# Nanobody substitutions against a Varibaculum oxidoreductase

The target is an SDR family NAD(P)-dependent oxidoreductase from Varibaculum, possibly a single domain of it.

Target sequence: MSWVLVTGASSGLGLEFCNQLAGRGHNVVMVARRENVLVAEAQRIENYYGVTCEVLPADLATQPGLKAVARRLAAEKRPISLLVNNAGFALAEDFVDGSASQQVRGLNVMVRAVMLLSQTAASRMRRRGRGAILNVSSVASGTAMGTYAAHKTWVEIFSCALVEELRGSGVQVMALKPGTTDTGFFSKITTKIEDVPTIARLTPEYVVEQALNDLARGKVISVPSVIYKVMDFLTWKAPRSLVCRFTGYLQRDRFRV

Starting nanobody, numbered sequentially: QVQLVESGGGSVQAGGSLRLSCAASGKTYRINAMGWFRQAPGKEREGVAALDLDQDVPYYADSVKGRFTVSLDNAKNTVYLQMNSLKPEDTALYYCAAETQYYNPGSGLYIDIYWGQGTQVTVSA

Structure prediction before any mutation:
């Protein structure tokens, strides 16, 4: 039985990854900040799928948390065959007037942790001649939708660069670009009219299933759903100033309603 | 199931401060976000502040930004709303809410919202 490690494992896509990977027979290392949530979900996954879960509470924004996860990726016993870099969040404030410390946390979780954990994982996987890294980007990659989009653009380009460096080594890297469904708790409570209601809203189940299938097929970039594939294509092919102006306008107005 | 009990409401003059508390009990390990909503007479319930418990990220409505602060005491499973520089327009019934999330194999991810009974805040001119 192989071992997989998932960051941001206590909720959302991360928890879905843990469940679907367990359903495919993998043992799972679950990484997130809140130990009590991890213990409860790990027990439920073990009971239902008959696999082993390892709970690893860590704050990836901190050096100690990052080092703890890197040590686990470097372990010779129960080596990690798949790293899923999924932890992330968006801030609901304008950058210039916002919290510098929260912006640094975002950078550390979505950029620095992805970079350093991928380095450790890739080094060990290349030595074994096999392994995979799945980095969760976003369809916001390539847009002007705040520092979140900047971080997710970094993740996409980084993943592509790592694919080329690892070519021929037996180590696979894929960037996943899900449609953005991550709304804050605040908007979920207010019975808000969705600004993009005509685009099919994707379930976490569908997104993760498509991502794991695309990984098995050797894809470098996974964009679940034809609609998001088209939007992503337009984002990267349209004139940059137009994309930035339009998506910057959308970002500026998100929190006025 | 999750139960929420608010406290700390009351009357205060404009410019004053109040601190609301919301204690969570039950299956608190399922809570992924907590927040505060308010409803003034004749108005719809509106969001005031929220905290994402996984990432420790706060959110504030524009009308309270800079004046209100949301925080969490993990040991007591209690979220606080520190309200400073209160204005008469802040007068409302304040509700605590918790968003829970859990995964049920075979049927998927479930998201539920639990509400407290509310605590009155009155700000006189």
């Amino acid at each position: 039985m192989s071992w997989v490690l998932v960051t941001g494992a206590s909720s959302g896509l991360g928890l879905e990854f843990c469940n679907q990977l367990a359903g495919r027979g993998h043992n799972v290392v679950m990484v997130a900040r809140r130990e009590n949530v991890l213990v409860a979900e790990a027990q439920r996954i073990e009971n239902y799928y008959g696999v082993t879960c390892e709970v690893l509470p860590a704050d990836l924004a901190t050096q100690p948390g990052l080092k703890a996860v890197a040590r686990r990726l470097a372990a010779e016993k129960r080596p990690i065959s798949l790293l899923v870099n999924n932890a992330g969040f968006a801030l609901a404030e304008d950058f210039v007037d916002g919290s510098a410390s929260q912006q640094v946390r975002g950078l550390n979780v979505m950029v620095r942790a992805v970079m350093l954990l991928s380095q450790t994982a890739a080094s060990r996987m290349r030595r074994r001649g096999r392994g995979a890294i799945l980095n969760v980007s976003s369809v916001a990659s390539g847009t002007a939708m705040g520092t979140y989009a900047a971080h997710k653009t970094w993740v996409e380009i980084f993943s592509c660069a790592l694919v080329e460096e690892l070519r021929g080594s037996g180590v696979q890297v894929m960037a996943l670009k899900p449609g953005t469904t991550d709304t804050g708790f605040f908007s979920k409570i207010t019975t808000k009219i969705e600004d993009v209601p005509t685009i099919a809203r994707l379930t976490p189940e569908y997104v993760v299933e498509q991502a794991l299938n695309d990984l098995a097929r050797g894809k470098v970039i996974s964009v679940p759903s034809v609609i998001y594939k088209v939007m992503d294509f337009l984002t990267w092919k349209a004139p940059r100033s137009l994309v930035c102006r339009f998506t910057g306008y959308l970002q500026r107005d998100r929190f006025r309603v | 199931q999750v139960q929420l009990v608010e406290s700390g409401g009351g009357s205060v003059q404009a410019g004053g401060s109040l601190r609301l508390s919301c204690a969570a009990s039950g299956k608190t390990y399922r809570i992924n976000a907590m927040g505060w909503f308010r409803q003034a007479p004749g108005k719809e319930r509106e969001g005031v502040a929220a905290l994402d418990l996984d990432q420790d990220v706060p959110y504030y409505a524009d009308s309270v930004k800079g004046r209100f602060t949301v925080s969490l005491d993990n040991a007591k499973n209690t979220v606080y709303l520190q309200m400073n520089s209160l204005k008469p327009e802040d007068t409302a019934l304040y509700y605590c809410a918790a968003e829970t999330q859990y995964y049920n194999p075979g049927s998927g991810l479930y998201i539920d919202i639990y509400w407290g009974q509310g605590t009155q805040v009155t700000v006189s001119a």

All structures and binding effects described here are computed predictions, not measurements.

## The three CDR loops

The starting nanobody is the first reference. Its CDR3 Leu109 grazes target Gly12, Leu15 and Pro204. What does Leu109→Phe do?

Result: Computed binding is about level, and the reference stands. Phenylalanine rests against target Gly12 and Pro204 and contacts Glu205, including a backbone hydrogen bond, without apparent benefit.

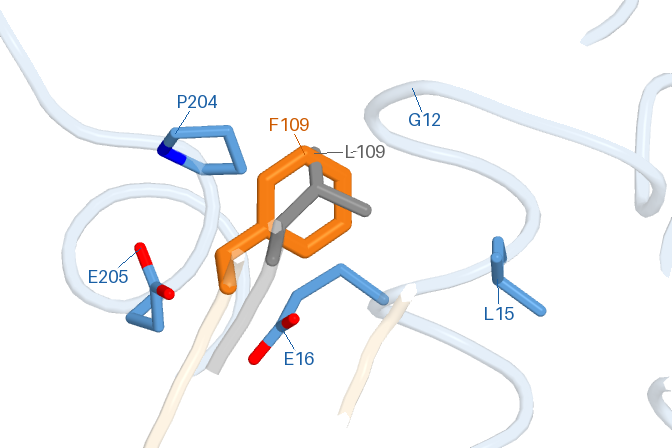
Leu109→Phe near target Gly12, Pro204 and Glu205, with the old side chain gray, the new orange and target residues blue. Each close-up shows one of several predicted models, with close polar atoms joined by dashes; the description keeps to bonds found in a majority of the models.

In CDR2, Gln55 makes a backbone hydrogen bond to target Arg33 and touches Phe89, while Val57 meets target Phe89 and Leu91. CDR3 Asn104 skims target Arg44. How does Gln55→Glu/Val57→Thr/Asn104→Trp fare?

Result: The modelled interface deteriorates sharply, and the design is dropped. No reliable binding arrangement emerges, and no single substitution can be blamed.

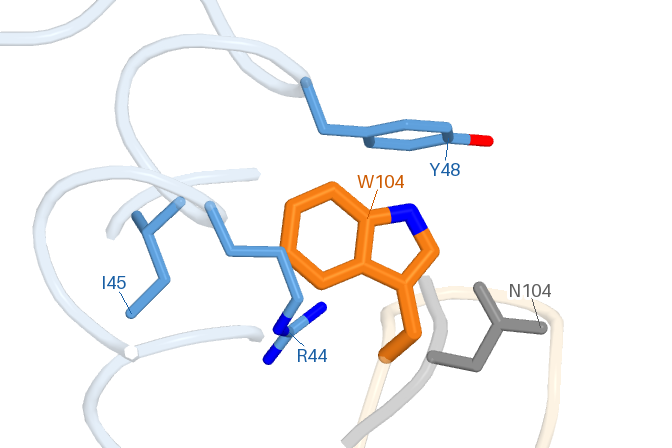
Asn104→Trp, overlaid on the earlier pose, near target Arg44, Ile45 and Tyr48.

CDR1 Asn32 only brushes target Arg34. What follows from Asn32→Arg?

Result: Computed binding goes up greatly, making this the reference. Arginine hydrogen-bonds to the backbone of target Ser10 and lies against Ser11. Its reach probably outweighs repulsion from target Arg34.

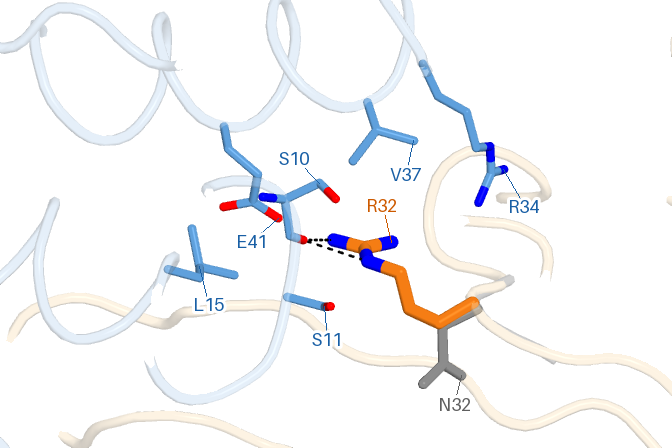
Asn32→Arg among target Ser10, Ser11, Arg34 and Glu41.

CDR1 Tyr29 leans on target Ala40. What is the effect of Tyr29→Pro?

Result: The predicted effect is negative, so tyrosine stays. Proline only grazes target Arg34, Asn36 and Val37, and is probably too short to replace the ring's contact.

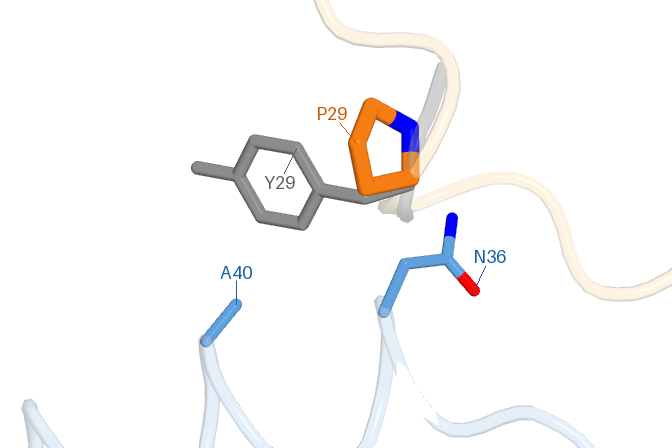
Tyr29→Pro beside target Asn36 and Ala40.

CDR3 Tyr103 touches target Leu15, Glu16 and Asn19, hydrogen-bonding to Glu16 and, through the backbone, Arg44. How does Tyr103→Leu compare?

Result: It is predicted to stabilize the complex and becomes the reference. Leucine gives up target Glu16 but gains Ile45 and a backbone hydrogen bond to Glu41, while binder Leu109 settles against target Leu15. A compact hydrophobic group seems to fit better between these helices.

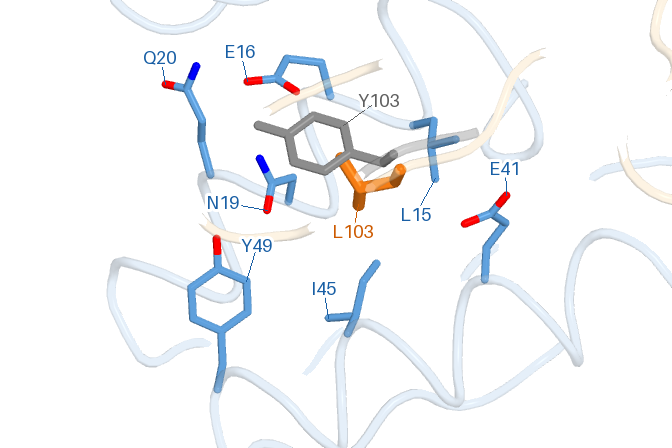
Tyr103→Leu among target Leu15, Glu16, Asn19 and Ile45.

CDR3 Pro105 nestles against target Arg44, Tyr48 and Tyr49. What happens with Pro105→Ile?

Result: This is expected to hurt badly, so proline stays. The model finds no dependable pose. Proline's ring may both shape the loop and fit the tyrosines in a way a branched side chain cannot.

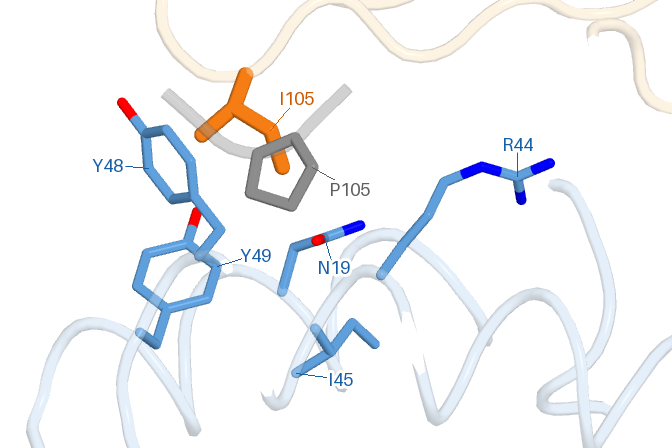
Pro105→Ile near target Arg44, Tyr48 and Tyr49.

## CDR2 and the tip of CDR3

CDR2 Tyr59 hydrogen-bonds to the backbone of target Ala90 and contacts Ala92, Phe186 and Thr190. What does Tyr59→Gly do?

Result: The predicted effect is neutral, and the reference stands. Glycine keeps only faint contacts, and binder Ala33 loses target Phe186. The contacts do not explain why this costs so little.

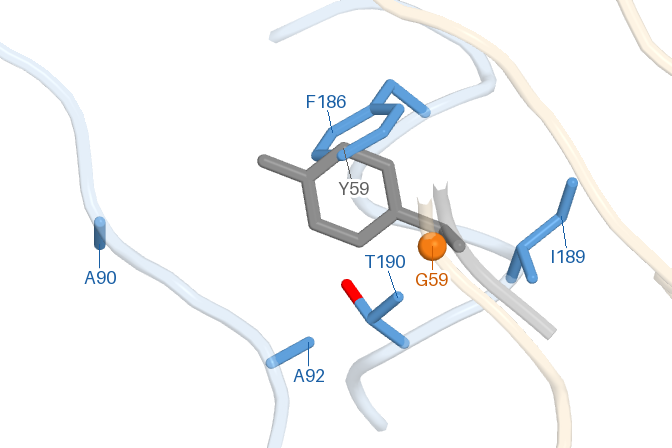
Tyr59→Gly near target Ala90, Ala92, Phe186 and Thr190.

Tyr59 retains those contacts, CDR2 Leu51 skims target Phe186, and CDR3 Ile113 rests on target Phe185. How does Leu51→Phe/Tyr59→Phe/Ile113→Leu fare?

Result: Computed binding goes down steeply, and the design is discarded. No trustworthy pose appears. Since glycine was tolerated at 59, losing the hydroxyl is an unlikely sole cause.

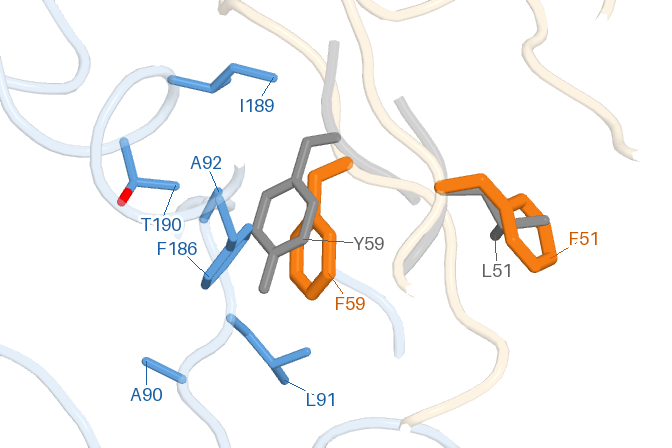
Tyr59→Phe and Leu51→Phe near target Ala90, Ala92 and Phe186.

Gln55 lies against target Phe89. In CDR3, Gly106 brushes target Asn19, Tyr48 and Tyr49, and Ser107 has no lasting contact. What comes of Gln55→Asp/Gly106→Pro/Ser107→Lys?

Result: The modelled interface improves, and all three enter the reference. Asp55 keeps target Phe89, Pro106 meets both tyrosines and makes a backbone hydrogen bond to Asn19, and Lys107 grazes Asn19 and Glu205. Binder Glu99 gains a hydrogen bond to target Phe186's backbone, though some nearby alanine contacts disappear. Proline may stiffen the loop, but its contribution is not isolated.

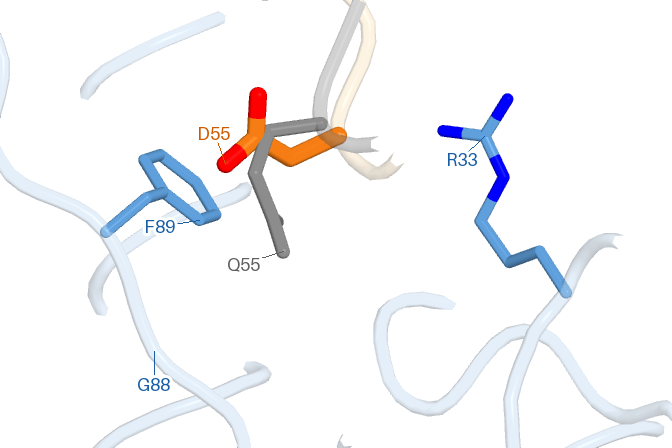
Gln55→Asp near target Arg33, Gly88 and Phe89.

Asp55 touches target Phe89, CDR2 Asp56 forms a salt bridge with target Arg33, and Pro105 sits against target Arg44, Tyr48 and Tyr49. What about Asp55→Ala/Asp56→Tyr/Pro105→Val?

Result: The design is predicted to destabilize the complex severely and is set aside. The nanobody shifts, and none of the new residues holds a stable contact. Losing Pro105 is a plausible cause, given the isoleucine result, but the lost aspartates may also matter.

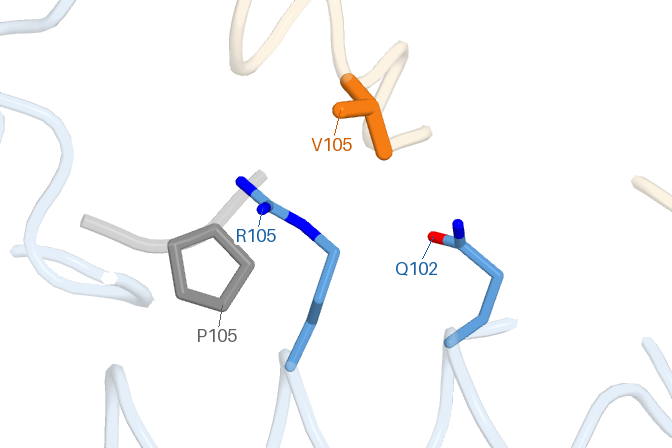
Pro105→Val, with the old binder overlaid on the new pose, near target Gln102 and Arg105.

## Around target Phe186 and Arg34

CDR2 Ala50 contacts target Phe186. What does Ala50→Leu change?

Result: Computed binding hardly moves, so alanine stays. Leucine touches the same ring, while binder Asp56 loses its salt bridge to target Arg33. That bridge may therefore be dispensable.

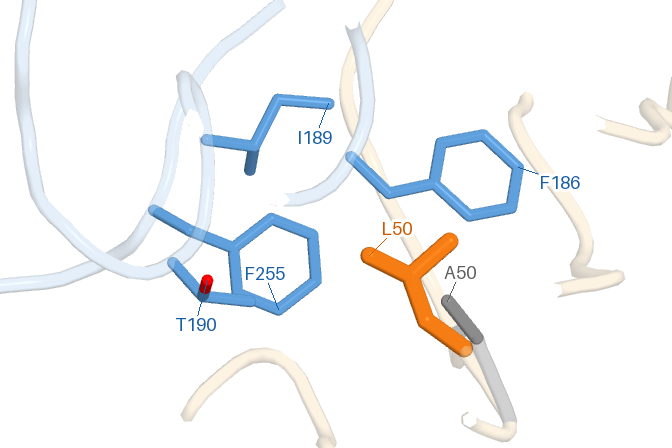
Ala50→Leu near target Phe186, Ile189 and Thr190.

CDR1 Gly35 just reaches target Phe186. How does Gly35→Tyr compare?

Result: The modelled interface rates about the same, and glycine stays. Tyrosine contacts target Phe185, Phe186 and Ile189 and hydrogen-bonds to Phe186's backbone. Why this brings no gain is unclear.

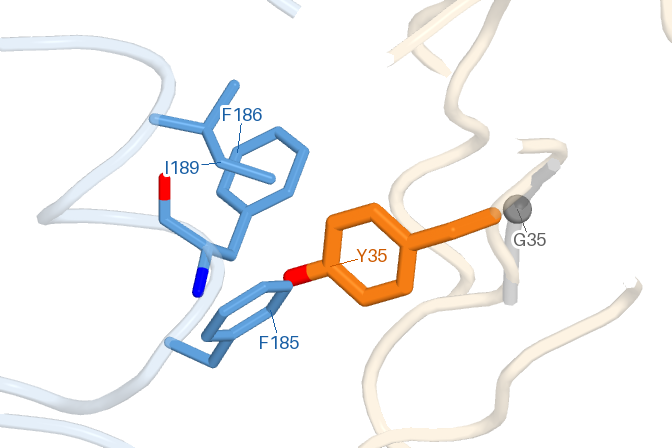
Gly35→Tyr beside target Phe185, Phe186 and Ile189.

CDR2 Leu53 lies against target Arg34. What follows from Leu53→Thr?

Result: The predicted effect is strongly negative, so leucine stays. Threonine hydrogen-bonds to target Arg34, but binder Asp54 loses its bond to target Ser11, and binder Val57 leaves target Leu91. Leucine's nonpolar bulk probably holds CDR2 in position.

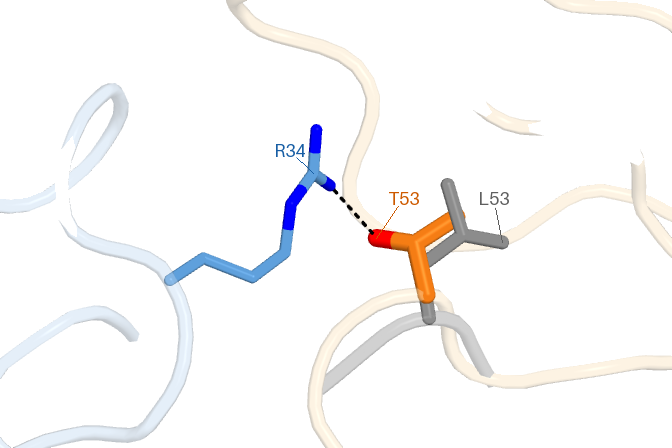
Leu53→Thr beside target Arg34.

CDR1 Ile31 makes a backbone hydrogen bond to target Arg34. What does Ile31→Gln do?

Result: It is expected neither to help nor to hurt, and the reference stands. The bond survives, presumably because it does not depend on this side chain.

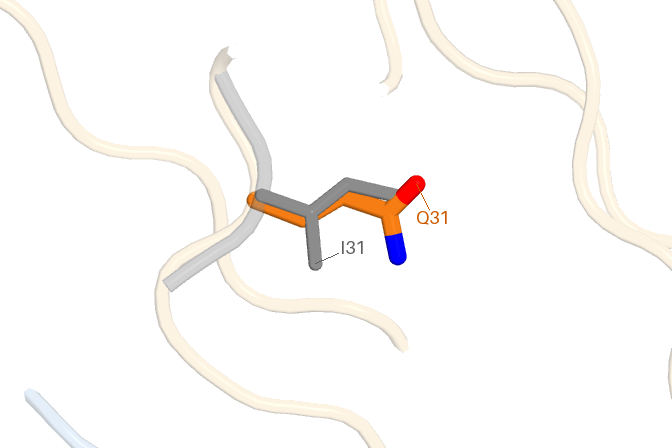
Ile31→Gln, with no target residue close enough to be drawn.

## CDR3 and neighboring loops

Tyr102 touches target Arg44. Pro106 meets target Asn19, Tyr48 and Tyr49, and Leu109 meets target Gly12, Leu15, Pro204 and Glu205. How does Tyr102→Lys/Pro106→His/Leu109→Tyr fare?

Result: Computed binding goes down markedly, and the design is dropped. Tyr109 gains contacts and His106 hydrogen-bonds to target Tyr48, but the snug fit against both tyrosines is gone. Lys102 makes no lasting contact, perhaps repelled by target Arg44. The individual effects cannot be separated.

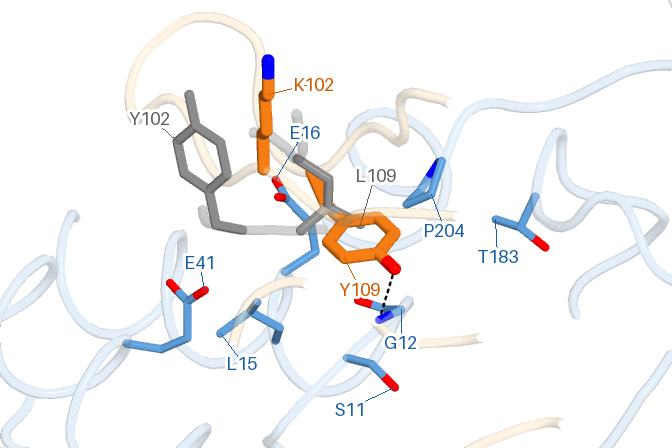
Leu109→Tyr and Tyr102→Lys, with target Ser11, Gly12, Leu15, Glu16 and Pro204.

Pro106 contacts target Tyr48 and Tyr49 and makes a backbone hydrogen bond to Asn19. What does Pro106→Trp do alone?

Result: The modelled interface deteriorates greatly, so proline stays. Tryptophan keeps only target Tyr48, while binder Gln101 and Tyr102 lose target Ser11 and Arg44, respectively. A bulky ring probably displaces the loop where glycine and proline fit.

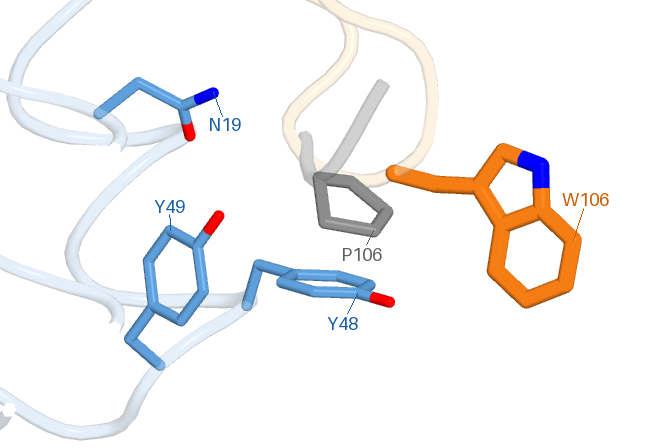
Pro106→Trp near target Asn19, Tyr48 and Tyr49.

Arg32 engages target Ser10 and Ser11 and now forms a salt bridge with Glu41. Asp55 touches target Phe89, and Leu103 meets target Leu15, Asn19, Glu41 and Ile45. What happens with Arg32→Asn/Asp55→Gln/Leu103→Tyr, which restores their starting identities?

Result: This is expected to hurt considerably, and the reference stands. Asn32 merely grazes the target, Tyr103 returns to target Glu16, and Gln55 adds a backbone hydrogen bond to target Arg105. The decline plausibly reflects undoing the earlier gains at 32 and 103.

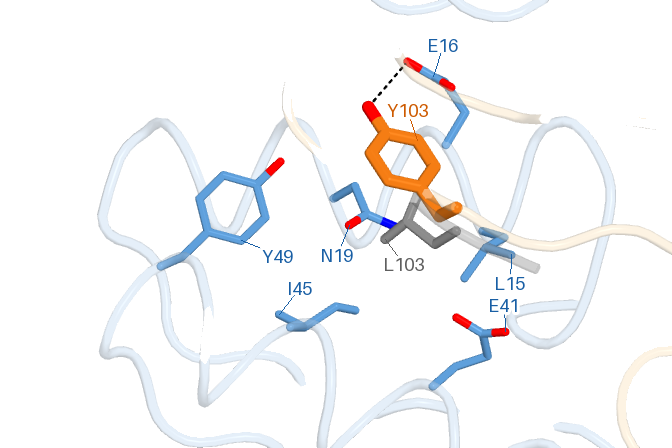
Leu103→Tyr among target Leu15, Glu16, Asn19 and Ile45.

## What this target wants

The best design carries Asn32→Arg/Gln55→Asp/Tyr103→Leu/Gly106→Pro/Ser107→Lys. Its predicted binding far exceeds that of the start, and its interface is modelled with confidence.

Final sequence: QVQLVESGGGSVQAGGSLRLSCAASGKTYRIRAMGWFRQAPGKEREGVAALDLDDDVPYYADSVKGRFTVSLDNAKNTVYLQMNSLKPEDTALYYCAAETQYLNPPKGLYIDIYWGQGTQVTVSA

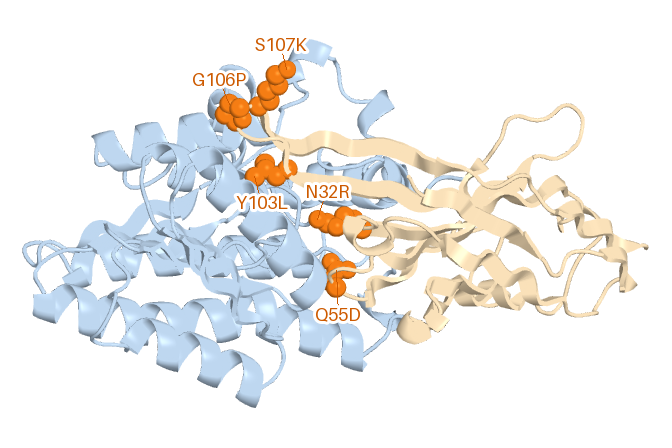
The final complex, with the target pale blue, the binder pale orange and side chains that differ from the start as orange spheres.

The predictions favor arginine at binder position 32, reaching target Ser10, Ser11 and Glu41, and a compact leucine at 103, between target Leu15 and Ile45. They favor prolines at 105 and 106 against target Tyr48 and Tyr49, nonpolar Leu53 against target Arg34, and tyrosine over proline at 29. Binder Asp54 and Glu99 supply further polar contacts, though neither was varied.

Binder positions 31, 35, 50, 59 and 109 each tolerate the single substitution tried, and extra bulk near target Phe186 brings no predicted gain. The predictions argue against branched replacements for Pro105, large rings at 106, and trading Leu53's nonpolar contact for a hydrogen bond.